A minibinder against a cyclic nucleotide-binding domain-containing protein

The target is a cyclic nucleotide-binding domain-containing protein, and the sequence used here may be a single domain of it. Its binding site combines β-strand residues with neighbouring loops.

Target sequence: MAEHDFRYNLLNPEHTLIECRALTPGRYQVTGNGGSIQSGDTLLVTLKGSRELSMRLLADKVRHLINPRGQWVAVATGPVFGELAIFNWQVNCDSCKTQLDFEFAVDAALGKKAQAPAAEARIKELGWQSKAAKHLCPKCINQEAP

Starting sequence of the 73-residue binder: GPPPLSIIGPGTAAQMAPYYDKVVREARRLSRRRIRRIIEVTRAFARVDERDGDREDARAARRLIRRLERLLA

In silico complex, binder last:
């Protein structure tokens, strides 16, 4: 099983998605160019309303088109979405002052209190350490134990 | 019921503006064929945005298309 990176990349139009739309909750129809996509492979795609946020779809069925050549259509399984709100925040490394500019998503129904926990989860996902309102970039994490 | 909305595509018009500027800059070095391919993909995204009612996002994509077409002129 392989993972294919179809995150938004307009400068490589021969390897990009054309469309991904929900058929029912958790199931998607995906059309794209490029790759040797097979059933059981994972598609890494960009979440709508975001430049950087991604999700993974498991390709259940894939059909490669003869015309146009190189295009394929898949049915895939992935996360179920409610109404998402997307935020862009910044934090700095408390040691070296390197800035992280990042996006994160929150279920809009959960209100403002959900923002900080979601932001912290995203910061950790990007390889940063977060504890007690302090952040360390990956470089500073590696320089010493604690 | 209504058709399903797309869950992928570029971000909002404001989020994508710096990226679209980069695309125009980089496209100056690309072949005419590759520029036309970028336009085709961008048209597909604009159509999805129009279908979904995302008018500002569709306008931003169409503006990118016009900028790229000027490079072909």
């Amino acid at each position: 099983m392989a993972e294919h990176d179809f995150r938004y990349n307009l400068l490589n139009p021969e390897h990009t998605l054309i469309e991904c739309r929900a058929l029912t909750p958790g199931r998607y129809q995906v059309t794209g160019n490029g790759g040797s996509i097979q059933s059981g492979d994972t598609l890494l795609v960009t979440l709508k309303g975001s430049r950087e946020l991604s999700m993974r779809l498991l390709a259940d069925k894939v059909r490669h088109l003869i015309n146009p050549r190189g295009q394929w259509v898949a049915v895939a399984t992935g996360p179920v979405f409610g109404e998402l709100a997307i935020f862009n925040w910044q934090v700095n490394c408390d040691s070296c002052k390197t800035q992280l500019d990042f996006e994160f998503a929150v279920d809009a129904a959960l209100g403002k209190k959900a923002q900080a926990p979601a932001a912290e989860a995203r910061i950790k996902e990007l390889g940063w350490q977060s504890k007690a309102a302090k952040h360390l970039c990956p470089k500073c994490i590696n320089q010493e134990a604690p | 019921g209504p058709p399903p909305l797309s869950i992928i595509g570029p971000g909002t018009a404001a989020q994508m503006a710096p990226y679209y500027d980069k695309v125009v800059r980089e496209a100056r070095r690309l072949s005419r064929r590759r520029i036309r391919r970028i336009i085709e993909v961008t048209r597909a995204f604009a159509r999805v945005d129009e279908r979904d009612g995302d008018r500002e996002d569709a306008r931003a994509a169409r503006r990118l298309i016009r900028r790229l077409e000027r490079l072909l002129a």

On the target, a loop presents Y8, L10, L11, P13 and E14, a strand runs from T16 to A22, and another loop carries K48 to R51. The starting binder lays its N-terminal loop along the strand and sets two helices against the first target loop, with helix 2 also reaching target E19 and K48. The structures and binding outcomes described here all come from computation, and none has been measured. Each mutant makes one change to the baseline, meaning the best design so far.

1. Under M16->H, predicted binding to the target is essentially unaffected. Binder M16, in helix 1, lies against target Y8, whereas histidine finds no lasting partner. Elsewhere, binder I8 picks up a contact with target I18. Either the methionine contributes little or the new contact offsets its loss. The starting design remains the baseline.

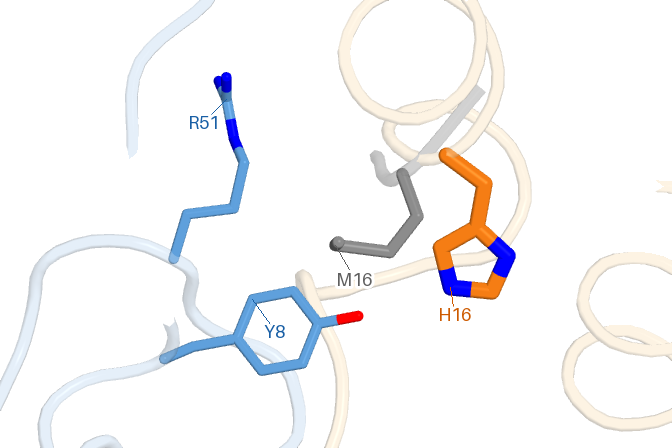
M16->H is shown with the old side chain in gray, the new one in orange, and target Y8 and R51 in blue. Each close-up shows one of several predicted models, with close polar atoms joined by dashes; a bond that most other predictions lack is treated as absent in the text.

2. T42->W is a probable impairment, and the predicted loss is large. Binder T42, in helix 2, only grazes target L10, yet with tryptophan here the binder cannot be placed reliably on the target. A light contact need not mean spare room, and the indole may be too bulky to fit beside the target loop. T42 stays.

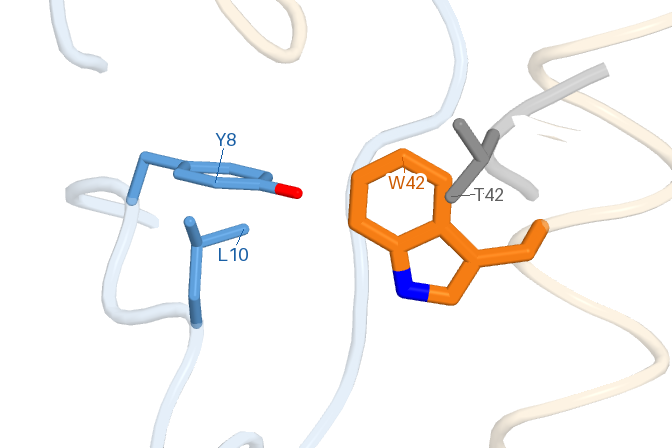
T42->W is shown with target Y8 and L10.

3. The mutant I38->L is classed as affinity-reducing in the prediction. Binder I38, in helix 2, rests on the nonpolar side chains of target L10 and P13. The leucine version yields no dependable bound arrangement, so its contacts cannot be read. Because the two residues are isomers, the result suggests that this patch is sensitive to where a side chain branches. I38 is kept.

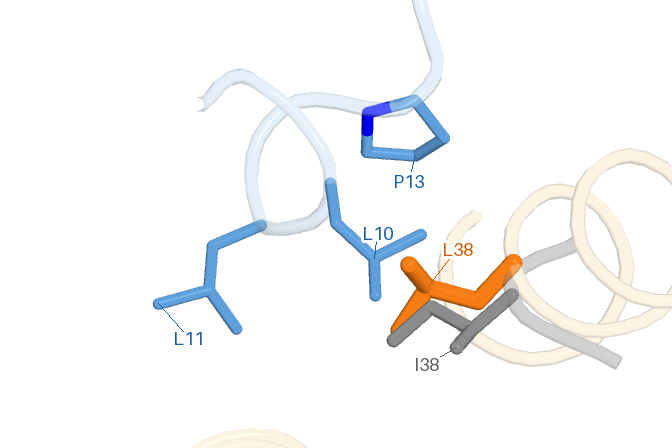
I38->L is shown with target L10, L11 and P13.

4. T12->W, when placed in the baseline, leaves computed binding about where it was. Binder T12 sits in the loop before helix 1 and has no persistent contact with the target, while tryptophan just brushes target G49. The large ring apparently finds no surface against which to bury itself, and the change is not carried forward.

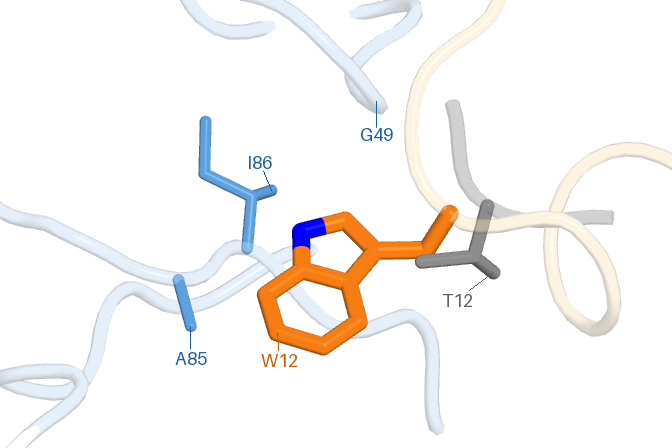
T12->W is shown with target G49, A85 and I86.

5. Under F45->H, predicted binding to the target is far better. Binder F45, in helix 2, lies against target Y8. Histidine keeps that contact, adds one with target I18 and forms a hydrogen bond to the backbone of target L17. Binder I8 trades target L17 and V45 for I18, and binder I7 loses its backbone bond to target K48. The likely advantage is that imidazole offers both a flat face for packing and a nitrogen to satisfy a polar group on the strand. This mutant becomes the baseline.

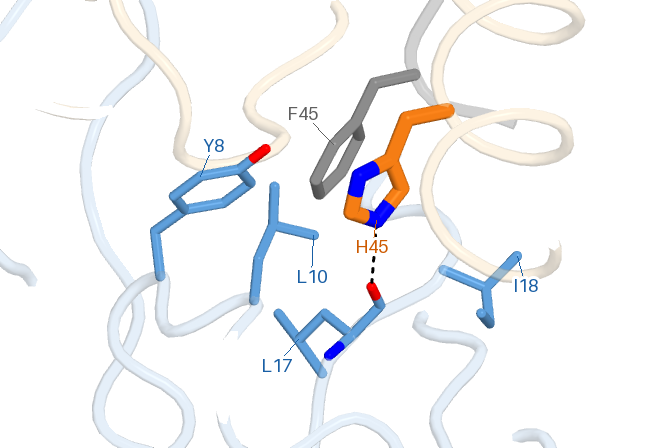
F45->H is shown with target Y8, L10, L17 and I18.

6. L30->M is a probable wash for modelled binding. From the loop between the binder's helices, leucine and methionine alike only skim target L11. Binder I8 regains target L17, while binder V23 loses target L10, binder I38 loses target L11, and binder D57 loses a salt bridge to target K48. These shifts seem to have little net effect, and L30 stays.

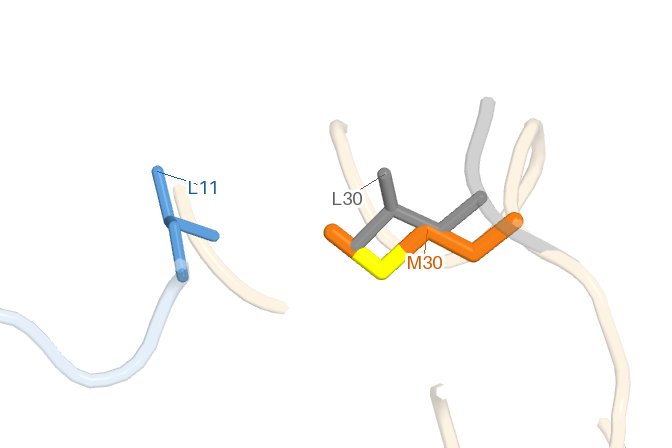
L30->M is shown with target L11.

7. The mutant L5->W is classed as affinity-neutral in the prediction. Binder L5, in the N-terminal loop, shares a main-chain hydrogen bond with target A22. Tryptophan lacks that bond and makes only glancing contact with target C20 and A22. The bond therefore looks dispensable, and extra hydrophobic bulk brings no evident benefit. The baseline is unchanged.

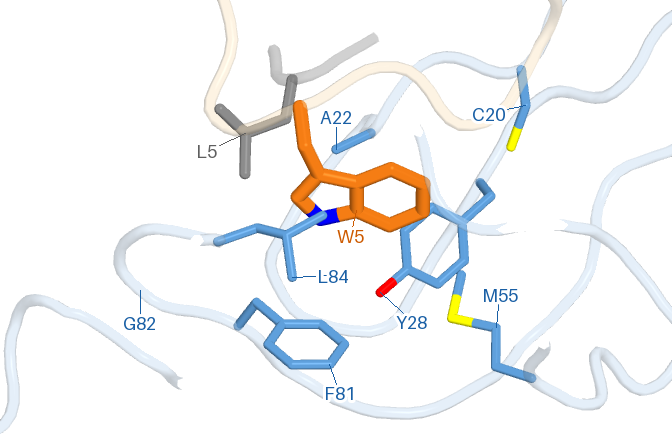
L5->W is shown with target residues including C20, A22, Y28 and M55.

8. R37->M, when placed in the baseline, leaves expected binding much as it was. Binder R37, in helix 2, leans on target P13 and forms a salt bridge with target E14. Methionine packs against both, and binder R34 takes over the pairing with the glutamate. Having a second arginine nearby may be why the lost charge is tolerated. R37 is retained.

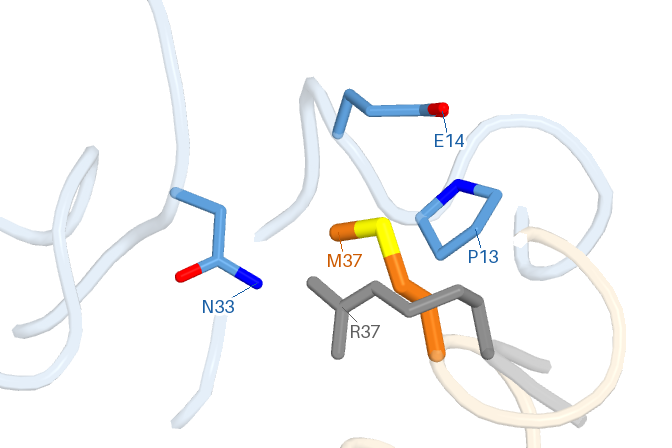
R37->M is shown with target P13, E14 and N33.

9. Under L5->K, predicted binding to the target is better. Lysine gives up the leucine's main-chain bond to target A22 and only lightly touches target C20 and R21. Its neighbours gain more: binder P4 makes a backbone hydrogen bond to target R21, and binder S6 meets target E19 and bonds to the backbone of target C20, although binder I8 loses target I18. Since tryptophan brings no such benefit, lysine may help indirectly, by favouring a loop position that suits the strand. The new baseline carries K5 and H45.

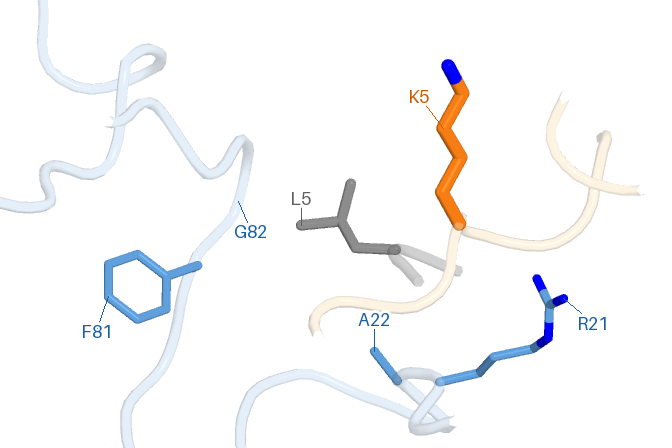
L5->K is shown with target R21, A22, F81 and G82.

10. H45->I is a probable impairment, with a large drop in computed binding. Isoleucine still reaches target Y8, but loses target I18 and cannot form the histidine's hydrogen bond to target L17. Binder S6, P10 and Q15 also lose their links to target R21, G49 and E103 respectively, while binder I7 gains target L84. Both phenylalanine and isoleucine fare far worse than histidine, which supports the idea that nonpolar packing alone is insufficient here. H45 is kept.

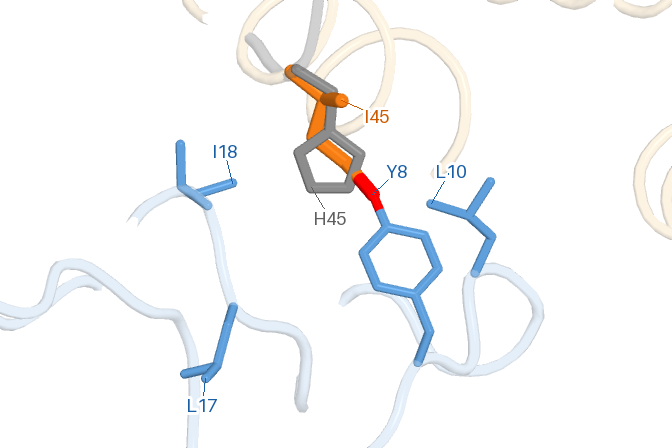
H45->I is shown with target Y8, L10, L17 and I18.

11. The mutant T42->N is classed as strongly affinity-reducing in the prediction. Asparagine grazes target L10 just as threonine does, so its own contacts do not explain the loss. Elsewhere, hydrogen bonds disappear between binder P10 and target G49, binder Q15 and target E103, and binder Y19 and target L10, though binder M16 gains a contact with that leucine. Taken with the tryptophan result, this suggests that the compact, β-branched threonine helps seat the helices on the target. T42 stays.

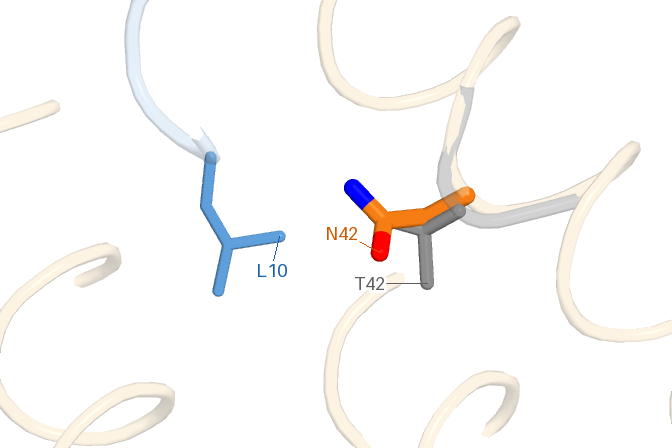
T42->N is shown with target L10.

12. I7->A, when placed in the baseline, shifts predicted binding unfavourably. Binder I7, in the N-terminal loop, pairs its backbone with target C20 and K48 and sets its side chain against target C20, Y28 and M55. Alanine preserves all of these except the M55 contact. Binder P4 and S6 let go of target R21, and S6 also of target E19, while binder I8 gains target T46. The larger side chain probably fills this hydrophobic patch and steadies the loop around it. I7 is retained.

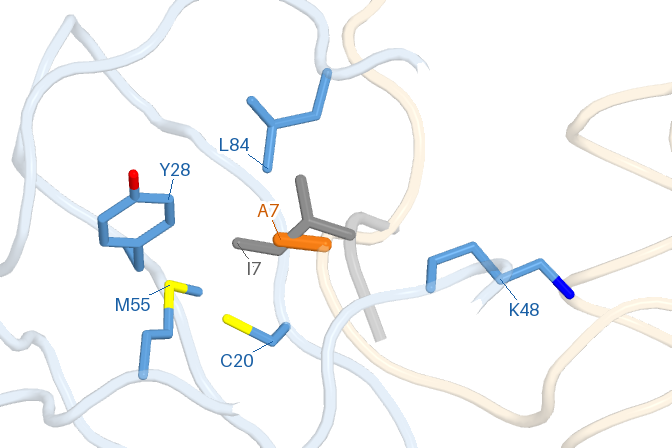
I7->A is shown with target C20, Y28, K48, M55 and L84.

13. Under Q15->Y, modelled binding to the target is worse. In the baseline, binder Q15 in helix 1 lies along target R51 and hydrogen-bonds to target E103. With tyrosine, both interactions give way to a backbone hydrogen bond with R51. Binder S6 also loses target R21, and binder V23 loses target L11. The rigid ring seems unable to serve both partners as the flexible amide does. Q15 stays.

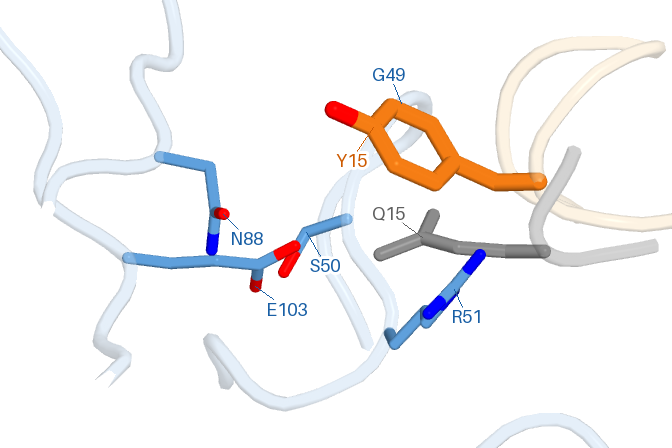
Q15->Y is shown with target G49, S50, R51, N88 and E103.

14. Y19->F is a probable impairment of predicted binding. Binder Y19, in helix 1, contacts target Y8, L10 and R51 and hydrogen-bonds to the backbone of L10. Phenylalanine, which lacks only the hydroxyl, holds on to Y8 alone. Binder Q15 loses both target R51 and E103, and binder S6 loses target R21. The hydroxyl plausibly fixes the ring in place and so helps position this part of the helix. Y19 is kept.

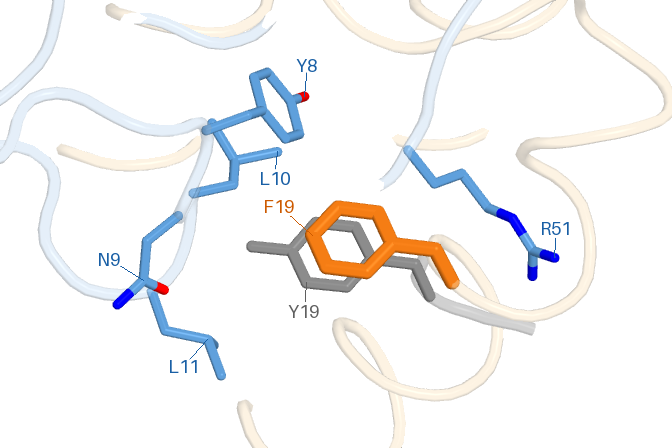
Y19->F is shown with target Y8, N9, L10, L11 and R51.

15. The mutant A44->Y is classed as affinity-reducing in the prediction. Binder A44, in helix 2, sits against target I18, and tyrosine touches the same residue without adding a partner. Binder S6 loses its contact with target R21. These differences explain little, although the ring may crowd a spot where helix and strand come close. A44 is retained.

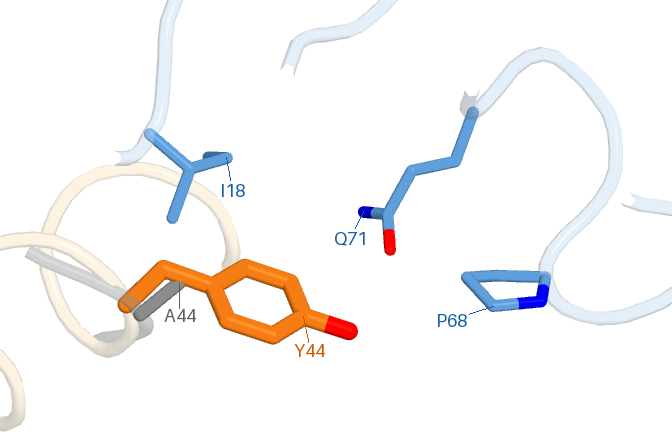
A44->Y is shown with target I18, P68 and Q71.

16. Q15->L, when placed in the baseline, shifts computed binding unfavourably. Leucine keeps the glutamine's packing against target R51 but has no polar group to offer target E103, and binder S6 again loses target R21. Leucine and tyrosine both forfeit the E103 hydrogen bond, making it a likely part of glutamine's advantage. The baseline keeps Q15.

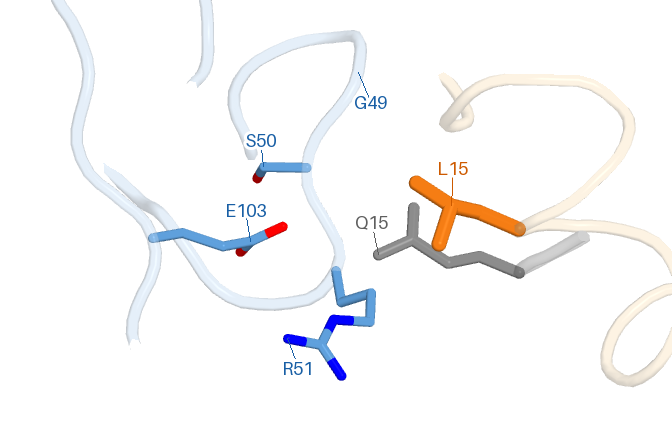
Q15->L is shown with target G49, S50, R51 and E103.

17. Under M16->Q, predicted binding to the target is about the same. Glutamine abandons the methionine's contact with target Y8 and forms no stable replacement. Histidine behaves similarly, so this contact appears to matter little, perhaps because binder residues 19 and 45 already cover the target ring. M16 stays.

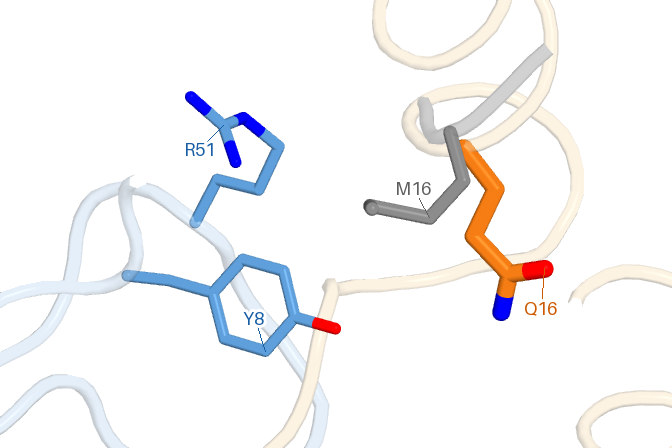
M16->Q is shown with target Y8 and R51.

The best design overall combines F45->H and L5->K. It is predicted to bind far better than the starting design, and its interface is modelled with confidence.

Final binder sequence: GPPPKSIIGPGTAAQMAPYYDKVVREARRLSRRRIRRIIEVTRAHARVDERDGDREDARAARRLIRRLERLLA

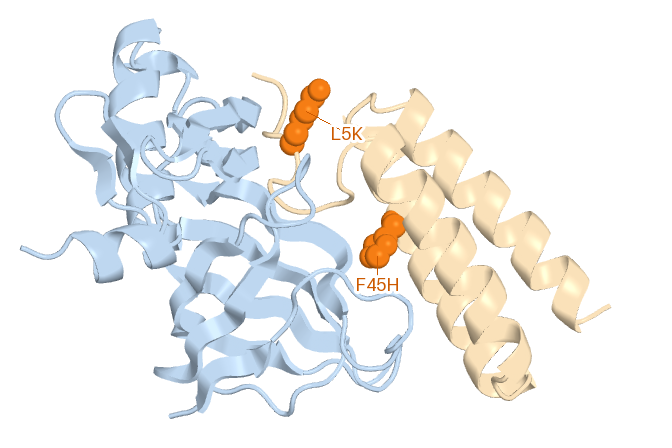
The whole final complex is shown with the target in pale blue, the binder in pale orange, and the side chains introduced by L5->K and F45->H as orange spheres.

For this target, the predictions favour side chains that combine packing with a well-placed hydrogen bond. Binder H45 covers target Y8 and I18 while bonding to the L17 backbone, binder Y19 both packs and bonds at target L10, and binder Q15 spans target R51 and E103. They also favour isoleucine at binder position 7, against target C20, Y28 and M55, and at binder position 38, against target L10, L11 and P13. Compact threonine and alanine suit binder positions 42 and 44, and lysine is preferred at position 5, apparently for its effect on the surrounding loop.

Binder positions 12, 16, 30 and 37 tolerate the replacements tried, without predicted gain. The changes to avoid, by these predictions, are those that remove the hydrogen bonds at binder positions 15, 19 or 45, shorten I7, alter the branching of I38, or put larger side chains at 42 or 44.